The target was a DEAD/DEAH box protein from Planctomycetota, possibly a single domain of it, with this sequence: MPEDPQGLLFGAPKSKSRTLVFDLETQNSFDDVGGRNKMAELKMSVGVTYALETNEFAVYREEEVNALVENLRAASRVIGFNQKHFDYAVLGRYTKLDWSTVKSFDILEDLTRILGHRVKLDSVAAATLGTKKSGHGLQAIEWFRKGDWDTLIKYCKDDVKITSDVWLHGVEKKFVMIETWKEPKKVPVDWK

The starting design was a 93-residue minibinder: MTIDEEDELYKILKKQFEELKKIYDKRVKKTGNASPKLIKILDQYYIVLLIYPIYYDDNGNVVEPEDFKKLRKKAKKLVKNFPKIKKILKIEN

Predicted complex (target, then binder):
Amino acid sequence: MPEDPQGLLFGAPKSKSRTLVFDLETQNSFDDVGGRNKMAELKMSVGVTYALETNEFAVYREEEVNALVENLRAASRVIGFNQKHFDYAVLGRYTKLDWSTVKSFDILEDLTRILGHRVKLDSVAAATLGTKKSGHGLQAIEWFRKGDWDTLIKYCKDDVKITSDVWLHGVEKKFVMIETWKEPKKVPVDWK
Amino acid sequence: MTIDEEDELYKILKKQFEELKKIYDKRVKKTGNASPKLIKILDQYYIVLLIYPIYYDDNGNVVEPEDFKKLRKKAKKLVKNFPKIKKILKIEN
């Protein structure tokens, strides 16, 4: 296809990176598959990327997962929250891609290194941005099973946007906040 | 451990944490401070509660923490030792 549409003469970013913020939802849970040691039996319902340089979302259903994987592979960097441990593992049923060849930044990984314990994205987002998530993964599985694609896609987009906003805040301000039982805690970061 | 057993453990942890948090609030209101030991115990509960139960995060993703067995052991220890914790903190009733 000669119009393989790369190549907008002036729209193509010659020197610019392509940074994708990524999240996915699953069709099923560990309860459905019989345990945490069965991550390979989880199936993607929807995957969403957000390109920081262009402010564009891309949405992928399970049948489009090969396009998602190619988009992630081709990225200059993939930003996420726990994607190195969870999302890439779920994608392992669909691809043999060696994720170590994908430049990745995992917000949870970095915050856990700094803090000495794990945190939830909702805690970081609430303390840093003042935002709340609109649901959780059991609801996403329910929406998938009902065929409520509009709600499911919006939920995943919202999670990706929250992840993006936390990342951008940390890059700009050189800290994020987390909730604690007392007062919010400032967590210095060196995100670039 | 079954999902029902995990949910019950979480509920007990949360109830115990809330009891200790009320004591903290009362002491701070009354005297302007609370013991470092009470603060340390509340920190321990909070960290466990923040990532427990560990089947799903607030994003709705299925999450398996790196130290799931260690987290569960810590949770059980807190729950089991709650009466002793209250005694050490000189909390009546």

Every structure and binding outcome here was predicted by computation, with no measured affinity behind it.

The first trial, L42K+I51E, made predicted binding far weaker. In the binder's second helix, Leu42 had rested against target Trp181 and Ile51 against target Arg118. The variant could not be placed reliably on the target. Putting charges at two packing sites was a plausible cause, though their effects could not be separated. The starting sequence remained the working design.

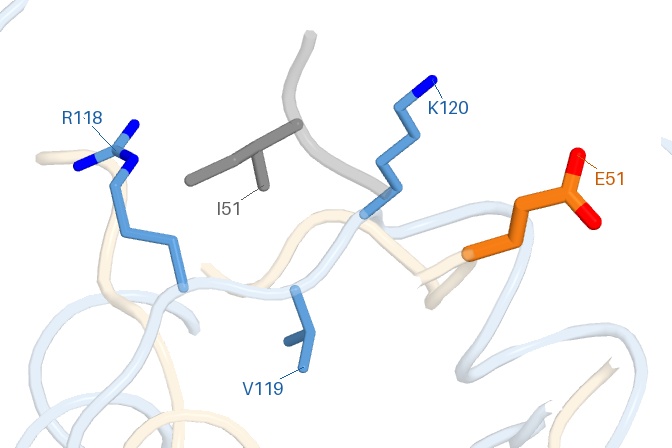
I51E overlaid on the earlier pose near target Arg118, Val119 and Lys120, with the old side chain gray, the new one orange and target residues blue. Here and below, any dashes link polar atoms that lie close in one sampled model; the text follows the consensus of the predictions, so the two can differ.

Next came I3E+I39V+G60E, which ranked higher and became the working design. Binder loop residue Gly60 had only grazed target Gly137. In a shifted pose, Glu60 formed a salt bridge with target Lys133 and a backbone hydrogen bond to Asn82, despite lying near the target's acidic Asp23, Glu25 and Asp159. Binder Glu3 traded packing on target Asp31 for a like-charge approach, and Val39 drew back from target Trp181. The new loop bonds may have outweighed these costs, but no replacement was tested alone.

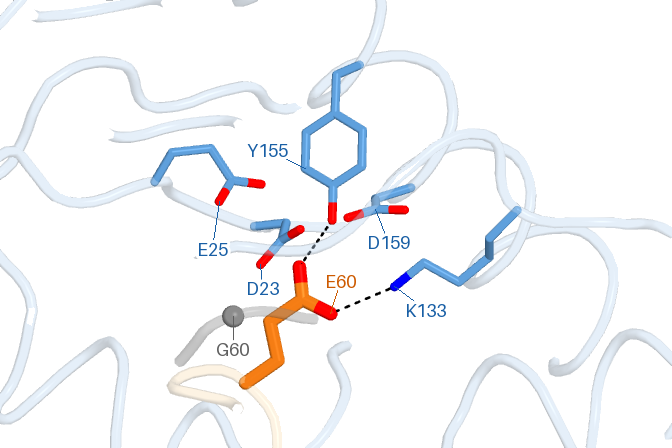
G60E near target Asp23, Glu25, Lys133 and Asp159, with the old binder overlaid on the new pose.

K21R+N59E+E64W left the ranking about unchanged and was not kept. Binder Arg21 added a hydrogen bond to the backbone of target Trp181, while Trp64 lay against target Met39 and His85, bonding to the latter. In the loop, Glu59 lost the asparagine's bond to target Thr26 and sat near the like-charged Glu25. Gains and losses may have cancelled.

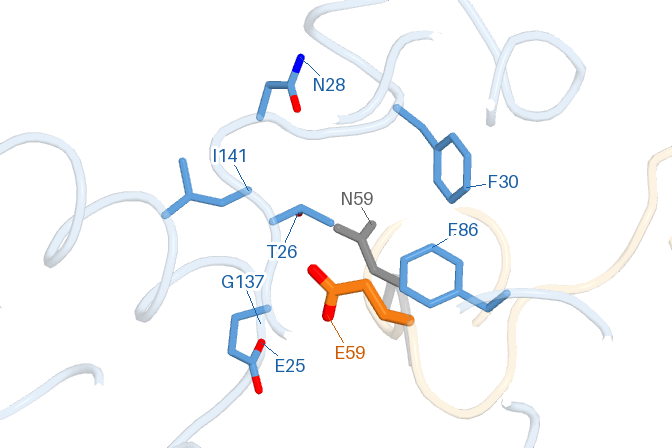
N59E among target Glu25, Thr26, Phe30 and Phe86.

Q44E+K86E was predicted to stabilize the complex and was carried forward. Neither position, in the second and third helices, touched the target consistently before or after. Elsewhere, binder Asn61 gained hydrogen bonds to target Arg118 and the Val119 backbone, while binder Asn59 let go of target Thr26 and Phe86. A more negative binder might suit this site's arginines and lysines, but direct contacts did not explain the gain.

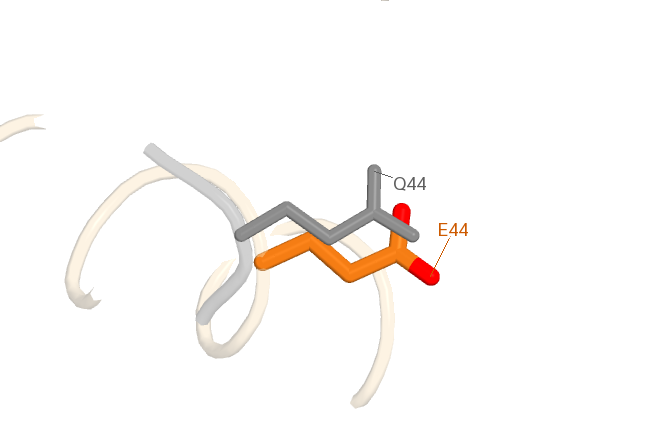
Q44E, with no target residue close enough to be drawn.

With L50F+E60D, predicted binding was weaker, and the pair was dropped. Binder Leu50 had brushed target His117 and Arg118, whereas the bulkier phenylalanine found no lasting partner. Binder Asp60 kept the backbone bond to target Asn82 but, being one carbon shorter, no longer lay against Phe86. The pose shifted and binder Asn61 lost its recently gained bonds, which may account for the decline.

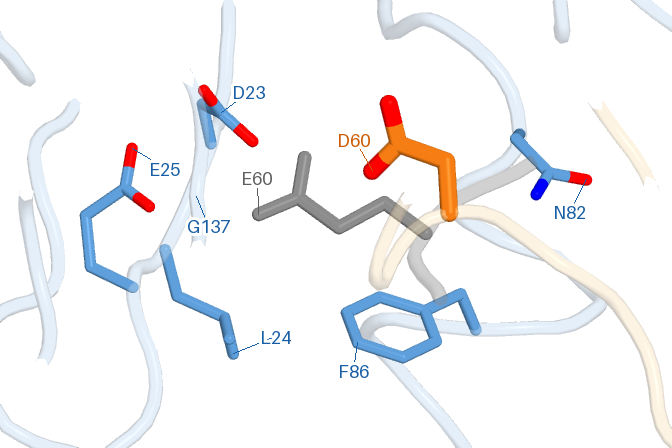
E60D beside target Asp23, Glu25, Asn82 and Phe86.

L42T+Y55D+N61D ranked far lower and was discarded. Binder Leu42 had contacted target Trp181, Tyr55 had lain along target Arg36, and Asn61 had bonded to target Arg118 and Val119. No dependable pose emerged for the variant, so its contacts were unknown. Disturbing several separate parts of the interface at once was probably too much to absorb.

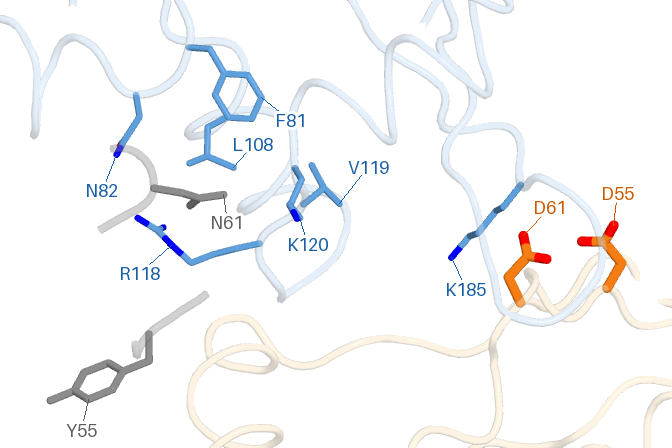
N61D and Y55D overlaid on the earlier pose, with target residues including Asn82, Arg118, Val119 and Lys120.

The seventh trial, Y55M+V62Q, was predicted to destabilize the complex, so the working design stood. Binder Met55 preserved the backbone bond to target Arg36 but lost the tyrosine's packing there. In the loop, Val62 had nestled against target Phe30 and Phe86, while Gln62 met Phe30 and Met39 instead. An aromatic ring suits arginine's flat end, and valine suits a greasy patch, so either loss could have mattered.

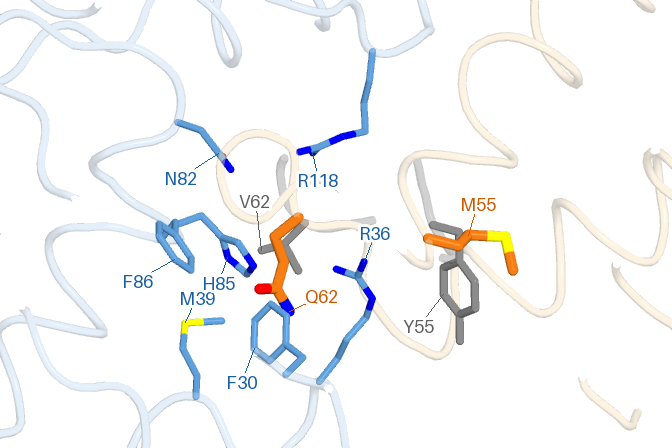
V62Q and Y55M with target Phe30, Arg36, Met39 and Phe86.

D43M+E60D gave far weaker predicted binding and was set aside. Binder Asp43 had hydrogen-bonded to target Trp181, a role methionine fills poorly, and Glu60 had touched target Asn82 and Phe86. The variant had no trustworthy placement. Both trials containing E60D had now lost ground, but each carried another replacement, leaving the blame unresolved.

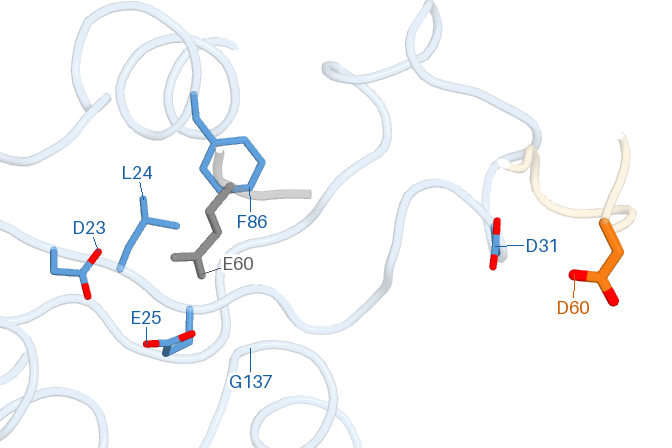
E60D overlaid on the earlier pose near target Asp23, Glu25 and Phe86.

R27Q+V39I+N59D made no clear difference to predicted binding and was not adopted. Binder position 27 stayed off the interface, and either side chain at 39 only skimmed target Trp181 and Lys182. Binder Asp59 reproduced the asparagine's packing and hydrogen bond with target Phe30, consistent with their similar shapes.

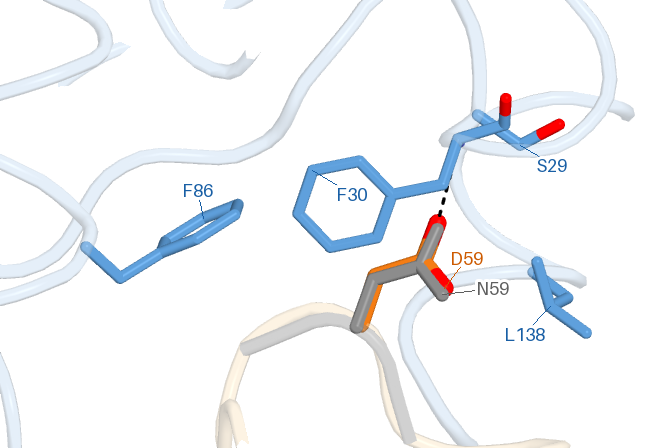
N59D near target Ser29, Phe30, Phe86 and Leu138.

For N33K+P53G, predicted binding was stronger, and both replacements joined the working design. Neither loop position 33 nor second-helix position 53 held a target contact in either version. Nearby, however, binder Leu50 gained packing against target Lys120, and binder Ile54 against target Arg118 and Val119. Proline strains a helix, so its removal may have let these neighbours settle, although Lys33 could also have contributed.

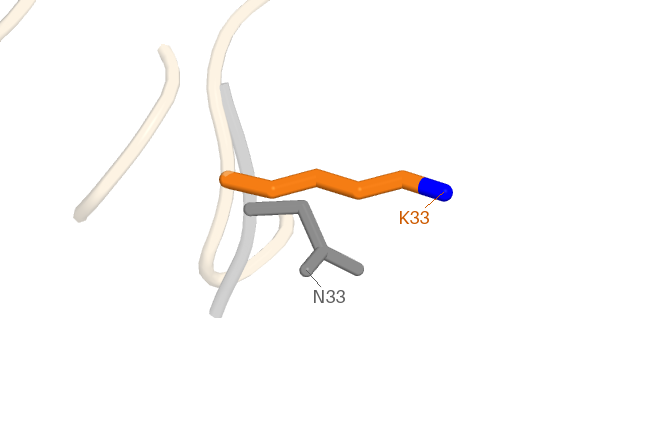
N33K, with no target residue within drawing range.

F17W+Y46M+N61H was predicted to destabilize the complex greatly and went no further. Binder Trp17 still met target Trp181, as did Met46, but the methionine lost the tyrosine's contact with target Thr180. Binder His61 gave up the bonds to target Arg118 and the Val119 backbone, merely grazing Asn82, and binder Leu50 and Val62 lost packing too. The larger histidine may have fitted the loop poorly, though its share was not isolated.

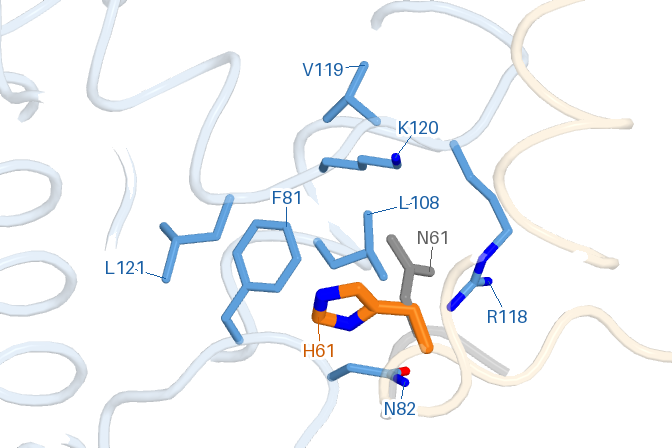
N61H among target Asn82, Arg118, Val119 and Lys120.

E6D+D7E ranked about level with the working design, which was retained. These first-helix positions had no persistent target contacts before or after. Exchanging the two acids also preserved the charge, presumably leaving the target facing much the same surface.

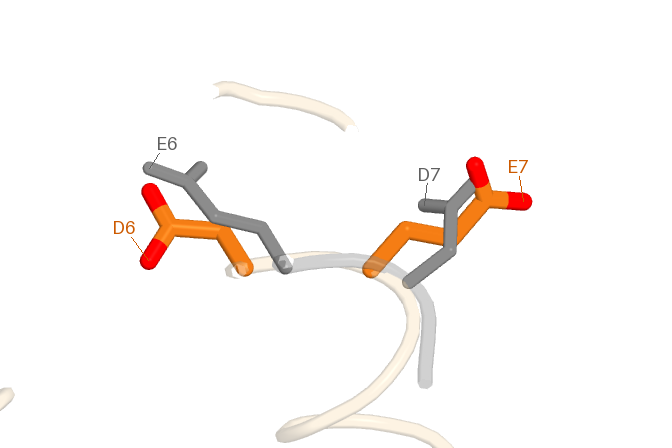
E6D and D7E, with no target residue near enough to show.

D7E+I91K left predicted binding essentially unchanged and was not carried forward. Both positions, in the first and third helices, remained outside the interface. Binder Ile54 lost its contact with target Val119, which suggested that this particular contact was dispensable.

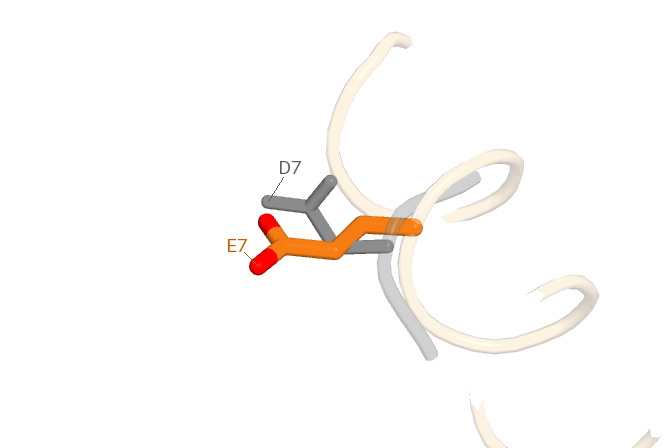
D7E, without any target residue close enough to appear.

The next trial, I51T+Y56W, ranked about the same, and the working design stayed. The smaller, more polar Thr51 lost the isoleucine's packing on target Arg118, while Trp56, like the tyrosine, scarcely reached target Arg36. Binder Asn61 gained a backbone bond to target Arg36 but lost its bond to Val119, and binder Leu50 and Tyr55 lost packing. The contacts did not explain why these losses cost so little.

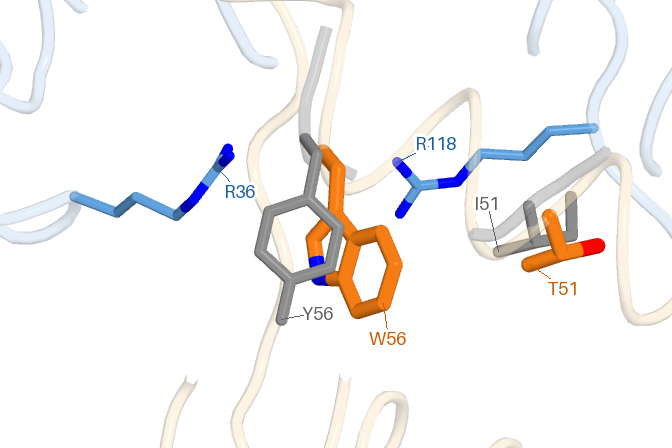
I51T and Y56W with target Arg36 and Arg118.

K21N+I51Y+E64D had no appreciable effect on predicted binding and was left out. Binder Tyr51 extended the isoleucine's packing from target Arg118 to His117 and bonded to the Arg118 backbone. Meanwhile, the shorter Asn21 nearly lost touch with target Trp181, and Asp64 lost the glutamate's packing and bond with target His85. A gain at one site may have offset losses at the others.

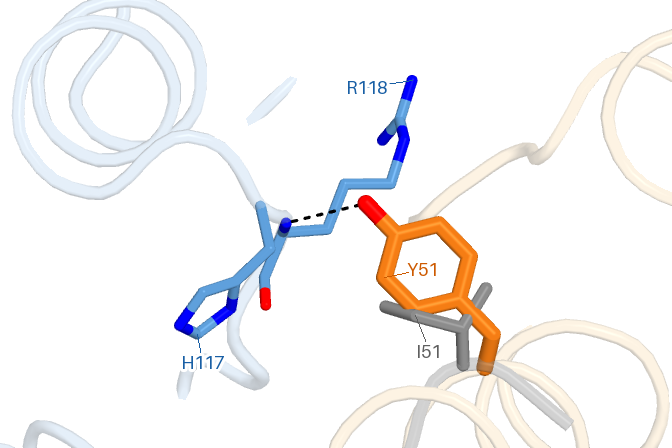
I51Y beside target His117 and Arg118.

E6D+Y10K+L71V ranked higher and became the working design. None of these first- and third-helix positions engaged the target steadily, with old or new side chains, so contacts offered no explanation. E6D had already appeared in a neutral pair, pointing tentatively to Y10K or L71V, perhaps through charge or the binder's own packing.

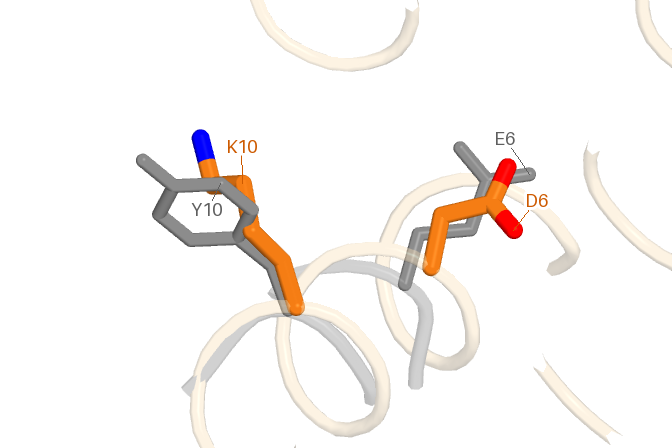
E6D and Y10K, with no target residue close enough to be drawn.

Predicted binding was weaker after F17L+D43E+Y46E, which was not kept. All three binder positions had touched target Trp181. Leu17 lost the phenylalanine's contact, and the longer Glu43 lost the aspartate's hydrogen bond. Glu46 still lay against target Thr180 and Trp181, but bonded to the backbone of Trp181 instead of Glu179. Binder Lys21 also lost its contact, suggesting a generally looser pocket around the tryptophan.

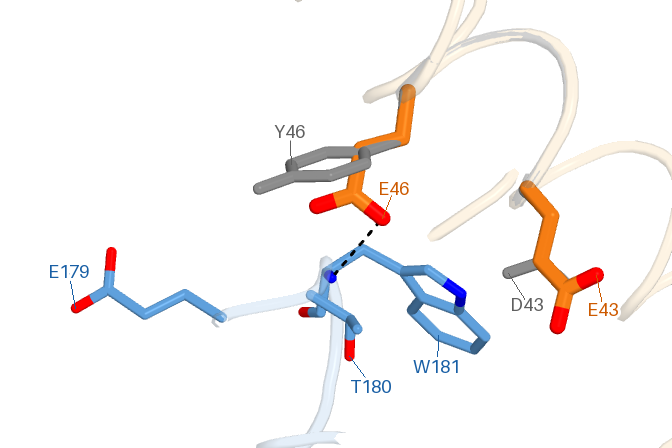
Y46E and D43E with target Glu179, Thr180 and Trp181.

N59I+N61D was predicted to destabilize the complex and was discarded. Binder Ile59 exchanged the asparagine's hydrogen bond and packing at target Phe30 for contacts with Phe86, Gly137 and Leu138. Binder Asp61 formed a salt bridge with target Arg118 but lost the bond to the Val119 backbone. Unlike asparagine, aspartate has no side-chain amide to donate a hydrogen bond, and the new charge pairing and packing apparently did not repay what was lost.

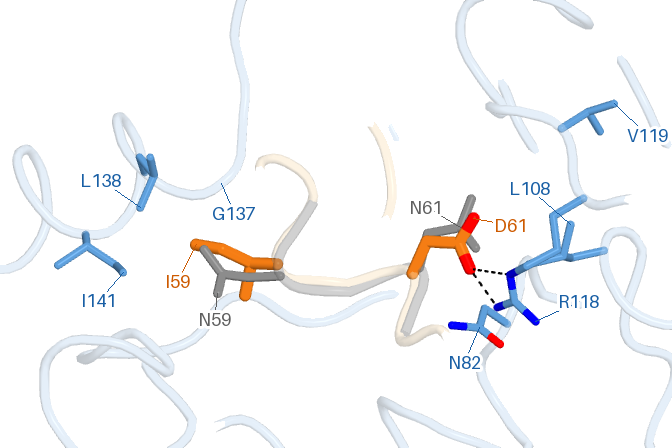
N59I and N61D with target Arg118, Val119, Gly137 and Leu138.

The best design overall was therefore the one from the sixteenth trial, carrying I3E+E6D+Y10K+N33K+I39V+Q44E+P53G+G60E+L71V+K86E. It ranked far higher than the start, and its interface was predicted with confidence. Its sequence was: MTEDEDDELKKILKKQFEELKKIYDKRVKKTGKASPKLVKILDEYYIVLLIYGIYYDDNENVVEPEDFKKVRKKAKKLVKNFPKIEKILKIEN

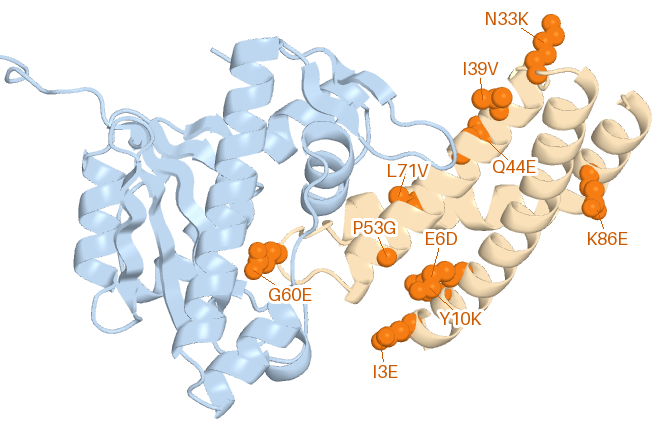
The whole final complex, with the target pale blue, the binder pale orange and side chains that differ from the start as orange spheres.

Taken together, the predictions favored a binder that enclosed target Trp181. The binder's Phe17, Tyr24 and Tyr46 supplied aromatic walls, Leu42 and Lys21 added packing, and Asp43 provided a hydrogen bond. Every trial that altered position 17, 42, 43 or 46 ranked lower, though always with several replacements at once.

Along target His117 to Lys120, they favored hydrophobic side chains at binder positions 47, 50 and 54, with Tyr55 lying against target Arg36. Binder position 51 was more tolerant, as threonine and tyrosine both appeared in neutral trials. In the binder's loop, the preferred set was asparagine or aspartate at 59, glutamate at 60, asparagine at 61 to bond with target Arg118 and Val119, and a compact, nonpolar valine at 62 against target Phe30 and Phe86.

The predictions argued against charging the tryptophan pocket's hydrophobic walls, shortening Glu60, replacing Asn61 with aspartate or histidine, or removing the ring of Tyr55, each judged only in combination. Most retained replacements lay outside the interface, so the favored course was to preserve these contacts while varying the scaffold around them.